Fitting a nanobody to a putative zinc ribbon protein

The site on this bacterial target, a putative zinc ribbon domain-containing protein, is largely oily. Methionines, phenylalanines and other nonpolar residues from helices and loops lie alongside a few lysines and exposed backbone groups. A binder has to cover the oily surface while finding partners for the polar atoms it shields from water. Every structure and outcome described here is computed, and none has been measured.

Target sequence: MDKSYKNCQSCGMPMKKDPNKGGTNSDGTKSLLYCSYCYCNGKFTQPDFTVNEMKNFCKGKMKEMGFPGFLAGIFTSGIPKLERWKKQ

Starting nanobody (VHH): QVQLQESGGGSVQAGGSLRLSCVASGSDFSSKYYDWYRQAPGKQRELVAGITNTGITAYGDFVKGRFTISRDNAKNTVYLQMDSLKPEDTAVYYCAAIEGDGLWPTDMYWGHGTQVTVSS

A model of the two together, with the target as the first chain:
Amino acid sequence: MDKSYKNCQSCGMPMKKDPNKGGTNSDGTKSLLYCSYCYCNGKFTQPDFTVNEMKNFCKGKMKEMGFPGFLAGIFTSGIPKLERWKKQ
Amino acid sequence: QVQLQESGGGSVQAGGSLRLSCVASGSDFSSKYYDWYRQAPGKQRELVAGITNTGITAYGDFVKGRFTISRDNAKNTVYLQMDSLKPEDTAVYYCAAIEGDGLWPTDMYWGHGTQVTVSS
């Protein structure tokens, strides 16, 4: 059974909001884990980001969308739990 | 499909108190985040207070402990208790509802606003 996620496992954005409906694997198929802003041709588009850099980037995007900073902080606190950033 | 109805605005003397209410309808109240904003003539809309779905609160710096946001999930209502009011608090106060999926905010809805006027 293939596991699919409703939210990008790199940045947390809803997969439904991705106009490309997922990033691309190296074989050209759509990723079930990562959005097109984060993942292309089997690779992360921001390969050197730390999880904190991803959190800060996403906070900035949420503030650009008009959401208050305290909510951006709360929402991005979930990013470290996503599959890209998990530690065993 | 969230509708927000503010009430409780009016005129009050400086030093007085008002309690604003925002009744939400249309979808699951308890899962949402709620804010109060205000806008005085000629000024940009500014955050007054916010409350999360789990009860965590935040306030604009100008509040300085004078206002308290709260929510009653049984009544689908958000409150703003405003104490020690100053003429500078004169503005239209707006309730806003924010939907999120736990990782990202997705939508924001606005009420129509209620006027608060504080006389010196």

Residues are numbered sequentially along each chain, without an antibody numbering scheme. The binder's third loop, CDR3, supplies most of the starting interface through I98, D101, L103, W104, P105 and M108. Its Y33 in CDR1 rests on target L71 and F75, while framework L47 and CDR2 residue A58 meet target F70. Each step makes one or more swaps in the current lead, the best binder so far, and is judged against it.

The first step combines G50D, G100F and D101G, and is expected to reduce affinity greatly. Binder G50 in CDR2 had only grazed target F70, G100 had grazed target F75, and D101 had hydrogen-bonded to target N7. The variant has no reliable modelled placement. Losing that bond or forcing a ring into CDR3 could matter, but the swaps cannot be judged separately.

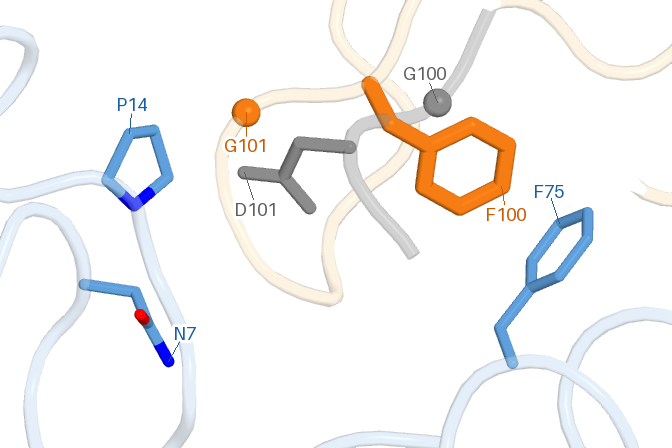
Binder swaps D101G and G100F near target N7, P14 and F75, with old side chains gray, new ones orange and target residues blue. These views use one predicted model apiece and draw its polar contacts as dashes; a bond that most other predictions lack is treated as absent in the text.

Next comes L103G, with a large expected drop in affinity. The leucine lay against target N7, G12 and G78, and without it no convincing complex emerges. Glycine probably both leaves a gap and loosens the loop.

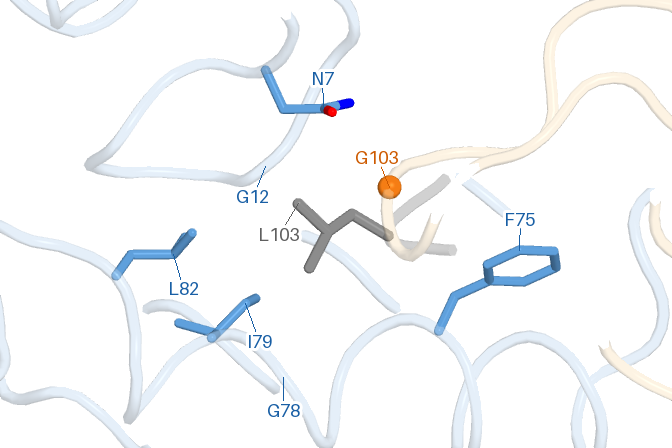
Binder L103G with target N7, G12, F75, G78, I79 and L82.

D101E is expected to enhance affinity. One extra methylene trades the hydrogen bond to target N7 for a salt bridge with target K16 and contact with P14. Binder L103 leaves target N7, reaches I79 and forms a backbone-to-backbone hydrogen bond with G12, while binder W104 loses target P14. The longer acid appears to reach a charged partner and let the loop settle differently. E101 joins the current lead.

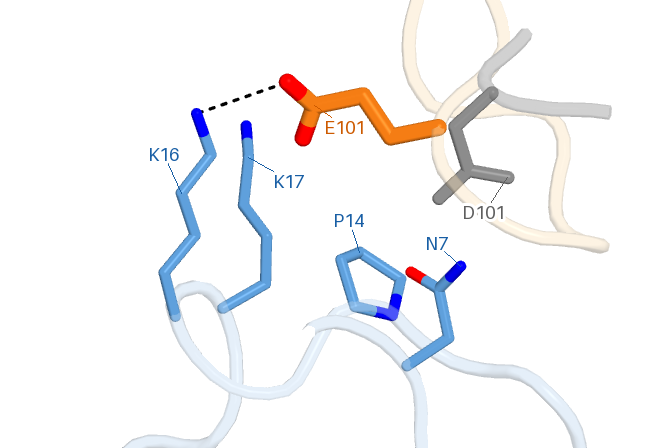
Binder D101E with target N7, P14, K16 and K17.

With G100A, affinity is expected to fall. The new methyl group turns a faint touch on target F75 into real packing, and binder L47 picks up target P68. These added contacts do not explain the loss, and the current lead keeps its glycine.

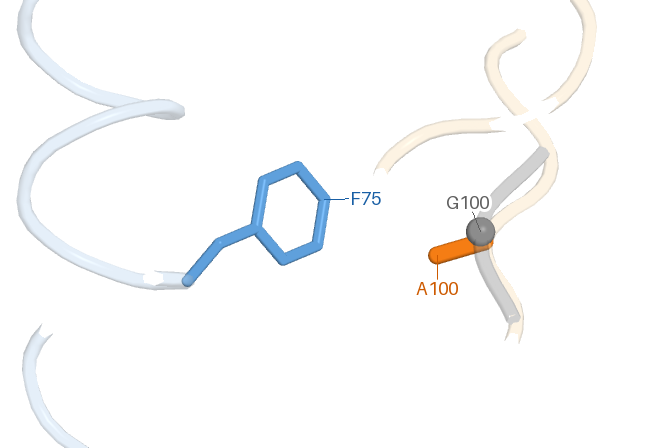
Binder G100A beside target F75.

Together, D35L, G50Y and I56A are expected to reduce affinity sharply. Binder D35 in CDR1 had skimmed target P68, F70 and L71, and leucine skims only the latter two. The new tyrosine lies against target F70 and I74, but shortening binder I56 in CDR2 removes its slight contact with that pair, and binder A58 loses F70. The ring may displace its neighbours, though no single swap can be blamed.

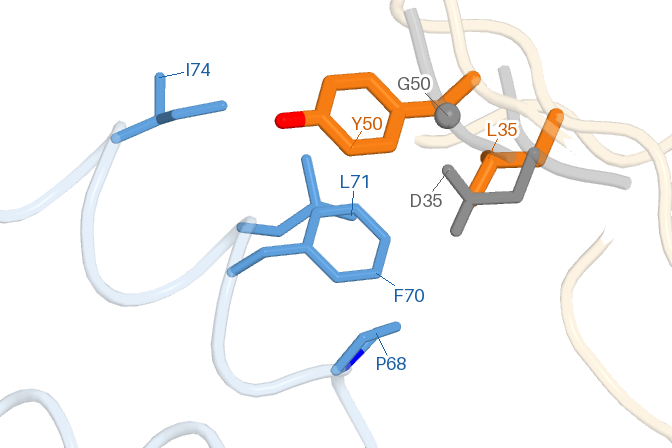
Binder G50Y and D35L with target P68, F70, L71 and I74.

The following step, G50I with E101W and P105M, also brings a steep expected loss of affinity. Tryptophan cannot keep the salt bridge to target K16. Methionine replaces a proline that sat against target M62, F67 and F75 and probably stiffened the loop, and isoleucine adds bulk near target F70. No dependable complex is predicted, so the share of each is unknown.

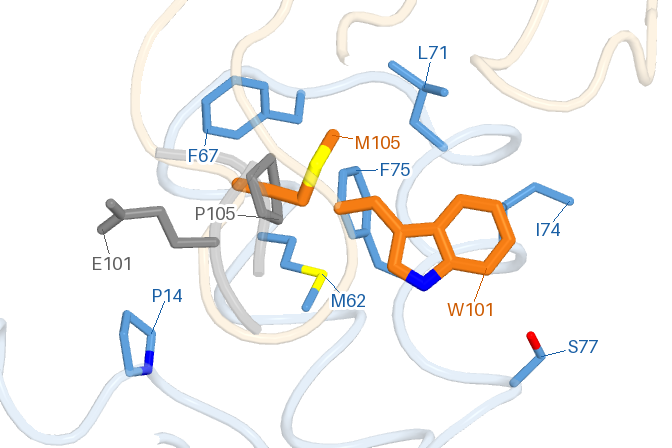
Binder E101W and P105M, with the variant laid onto the earlier design's pose, near target P14, M62, F67, L71, I74, F75 and S77.

G50M on its own is expected to reduce affinity. Where glycine hardly reached target F70, methionine presses against P68, F70 and L71. An oily side chain on an oily patch looks sensible, and the contacts leave the decline unexplained.

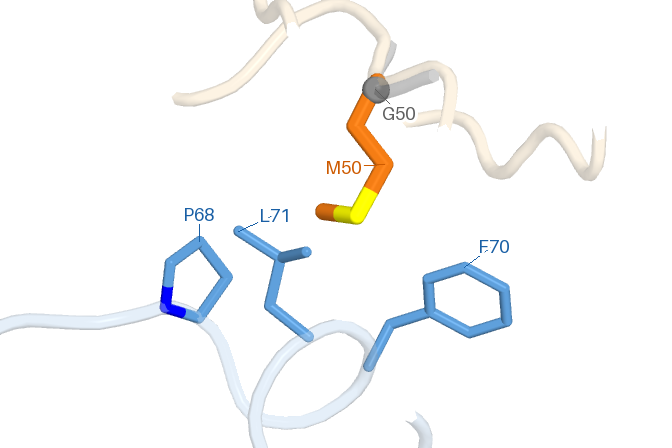
Binder G50M with target P68, F70 and L71.

S31K, D35N and G100A, made together, are expected to enhance affinity. Binder position 31 in CDR1 has no lasting target contact before or after. N35 skims target P68, F70 and L71 as the aspartate did, A100 rests on target F75, and binder I98 shifts from target L71 toward P68. Removing a charge beside nonpolar residues may help, but neither CDR1 swap is tested alone. Since G100A was unfavourable by itself, the gain can only be assigned to the combination. All three enter the current lead.

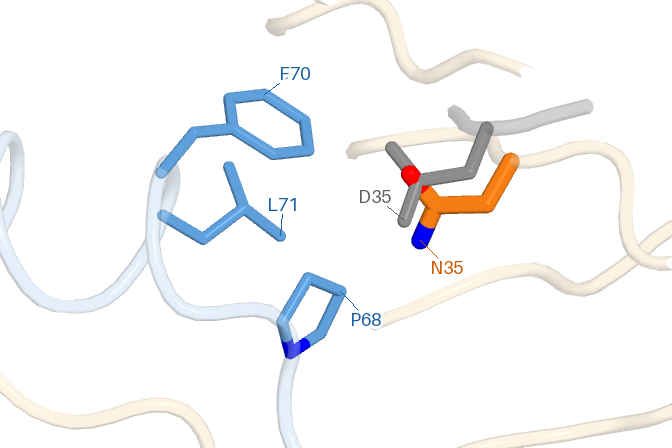
Binder D35N with target P68, F70 and L71.

For G102E, the expectation is reduced affinity. This CDR3 glycine lightly touched target N7 and G12, whereas glutamate lies against K6, N7 and P14. Binder W104 regains target P14, and binder T106 meets target K17. The result despite these additions suggests that the loop needs glycine's small size or backbone freedom.

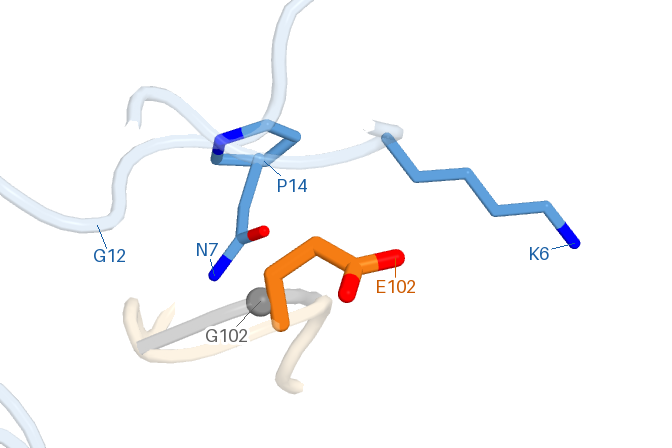
Binder G102E with target K6, N7, G12 and P14.

Y33A is expected to cost a great deal of affinity. The tyrosine covered target L71 and F75, and alanine keeps only F75. Binder I98 moves from target P68 back to L71, apparently without making up for the missing ring.

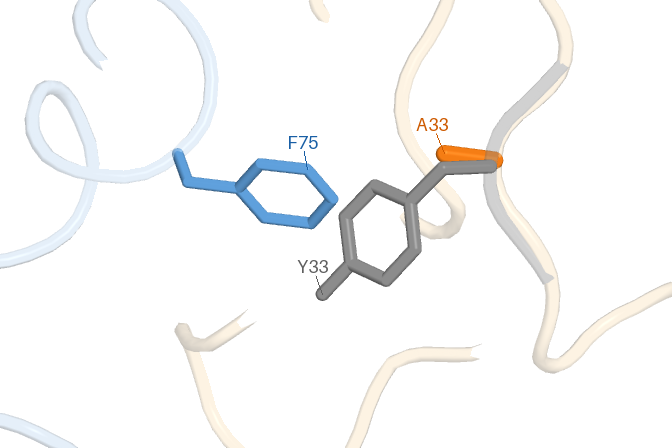
Binder Y33A beside target F75, with the old binder laid onto the new pose.

A step with G50D alone is expected to enhance affinity. Aspartate reaches target P68, F70 and L71, and binder T52 in CDR2 gains target F70 as binder L47 loses it. Methionine touched the same residues with the opposite result, so packing alone is no explanation. Aspartate's shorter length may fit better, or the intervening D35N may have removed a nearby repelling charge. The swap also appeared in the first step, which shows how a combination can mislead about its parts. The current lead takes D50.

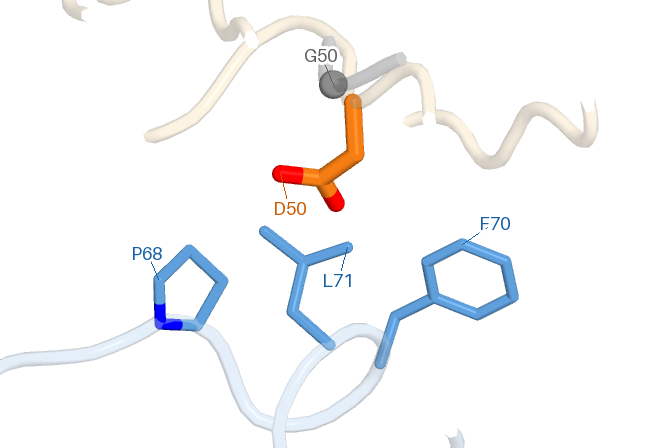
Binder G50D with target P68, F70 and L71.

With G102Q, affinity is expected to drop steeply. Like glutamate, glutamine extends to target K6, N7 and P14, and binder W104 again picks up target P14. A neutral side chain fares badly too, which points to size or backbone shape more than charge.

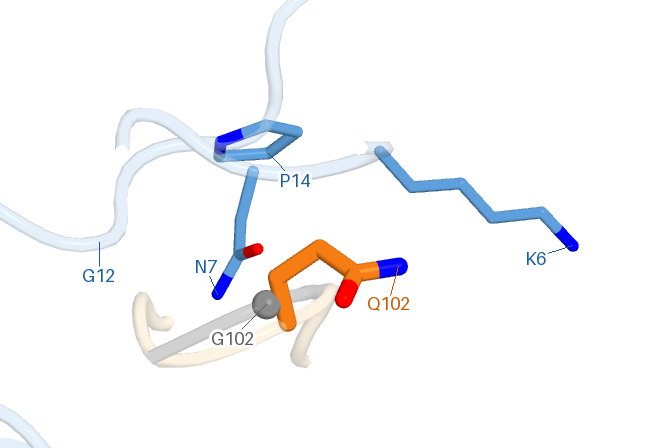
Binder G102Q with target K6, N7, G12 and P14.

T54S is expected to leave affinity about the same. Neither side chain at this CDR2 position holds a contact with the target, so the lost methyl group probably matters little. The current lead retains threonine.

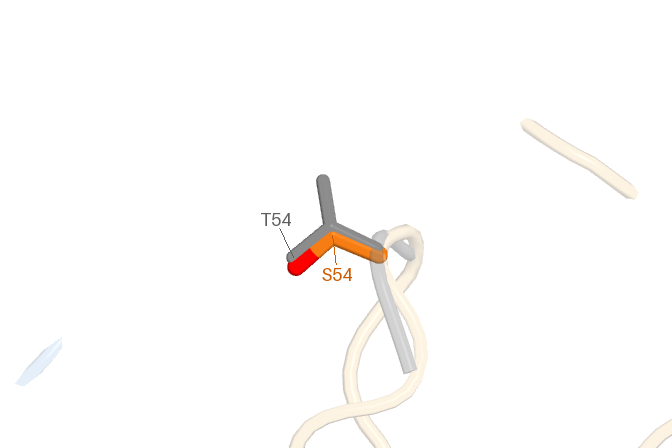
Binder T54S, with no target residue close enough to be drawn.

Combining I98L, P105F and M108L is expected to reduce affinity severely. All three original binder residues lay against target F67, with I98 also on P68 and P105 also on M62 and F75. The replacements are still nonpolar, yet the variant finds no trustworthy placement. Shape seems to matter in this cluster, although the responsible swap is unknown.

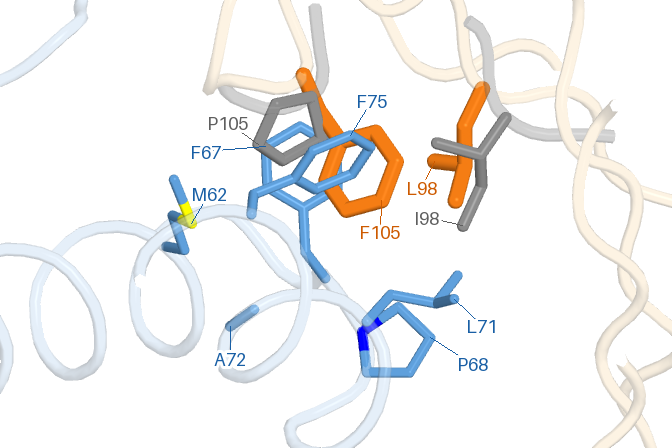
Binder P105F and I98L with target M62, F67, P68, L71, A72 and F75.

W104Y carries a large expected loss of affinity. The tryptophan hydrogen-bonded to the backbone of target C11 and nestled among G12, M13, C58, K61, M62 and M65. With tyrosine, no credible complex is predicted. Its smaller ring and differently placed donor probably cannot fill the pocket and make the bond at once.

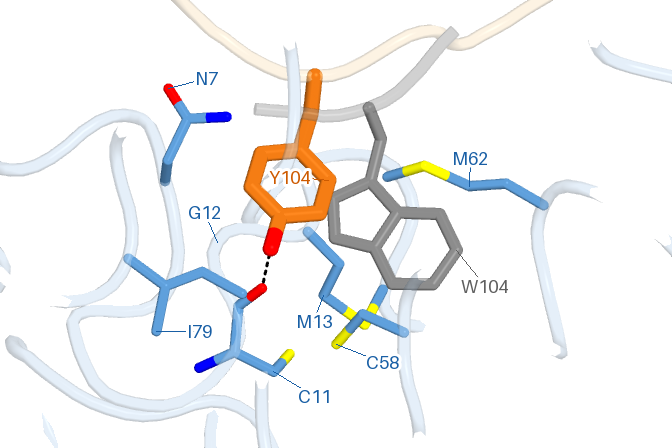
Binder W104Y with target N7, C11, G12, M13, C58, M62 and I79.

Little change in affinity is expected from D107E. Both acids merely brush target F67 from CDR3, so the extra length finds no new partner. The current lead keeps D107.

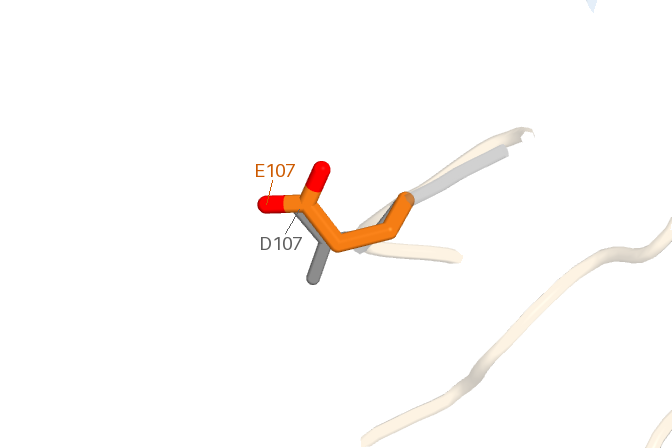
Binder D107E, with no target residue close enough to be drawn.

E101D, W104H and P105I together are expected to reduce affinity markedly. They shorten the acid that reached target K16, shrink the ring bonded to target C11, and remove the proline against target M62, F67 and F75. The modelled complex becomes unreliable. Earlier single swaps make positions 101 and 104 plausible contributors, without separating the effects here.

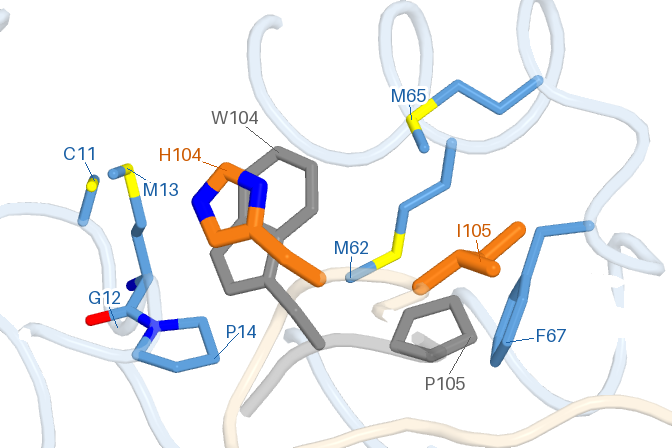
Binder W104H and P105I with target C11, G12, M13, P14, M62, M65 and F67.

With T52S, I98M and E101R, expected affinity falls a long way. Binder T52 had rested on target F70, I98 on target F67 and P68, and E101 had paired with target K16. Arginine would put like charges together, a plausible cause, but the variant has no dependable placement and the other swaps may contribute.

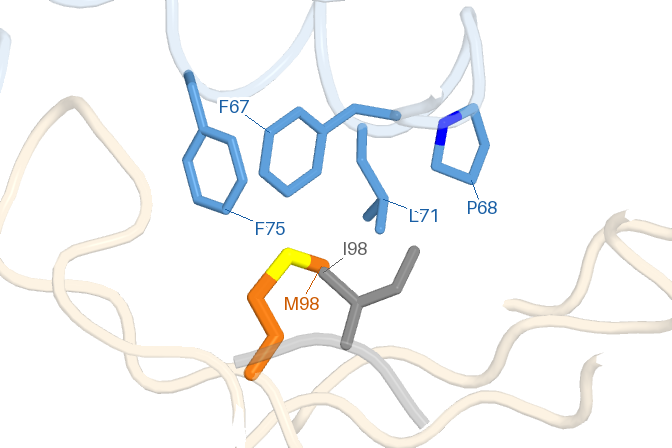
Binder I98M with target F67, P68, L71 and F75.

The best design overall is the one reached with G50D. It carries S31K, D35N, G50D, G100A and D101E, has a confidently modelled interface, and is expected to have much greater affinity than the starting nanobody.

Final nanobody: QVQLQESGGGSVQAGGSLRLSCVASGSDFSKKYYNWYRQAPGKQRELVADITNTGITAYGDFVKGRFTISRDNAKNTVYLQMDSLKPEDTAVYYCAAIEAEGLWPTDMYWGHGTQVTVSS

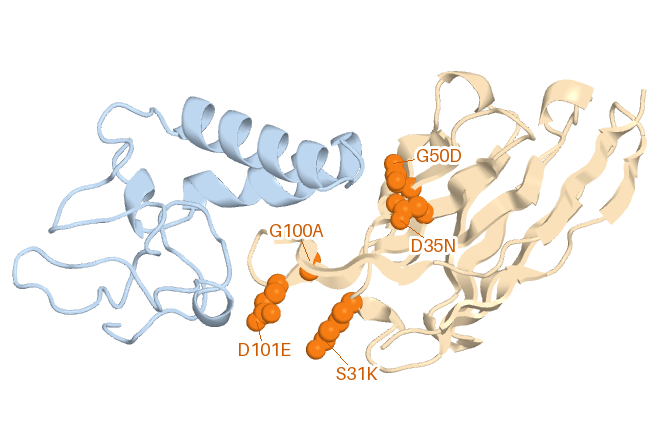
The whole final complex, with the target pale blue, the binder pale orange and side chains that differ from the start as orange spheres.

The predictions favor a binder anchored by CDR3. Position 104 wants tryptophan to fill the methionine-rich pocket and bond to the backbone of target C11. Position 103 wants a nonpolar side chain such as leucine against target G12, G78, I79 and L82, and position 101 an acid long enough to reach target K16. Binder Y33 should keep its ring over target L71 and F75. Binder I98, P105 and M108 are best retained around target F67, though they were only changed in combinations.

Near target F70, the predictions favor aspartate at binder position 50, in a background with N35, K31 and A100. Conservative swaps at binder positions 54 and 107 make little difference. The changes to avoid are trimming Y33, L103 or W104, replacing G102 with a long side chain, and putting bulky nonpolar residues at position 50. At this site, more contact does not reliably mean higher predicted affinity.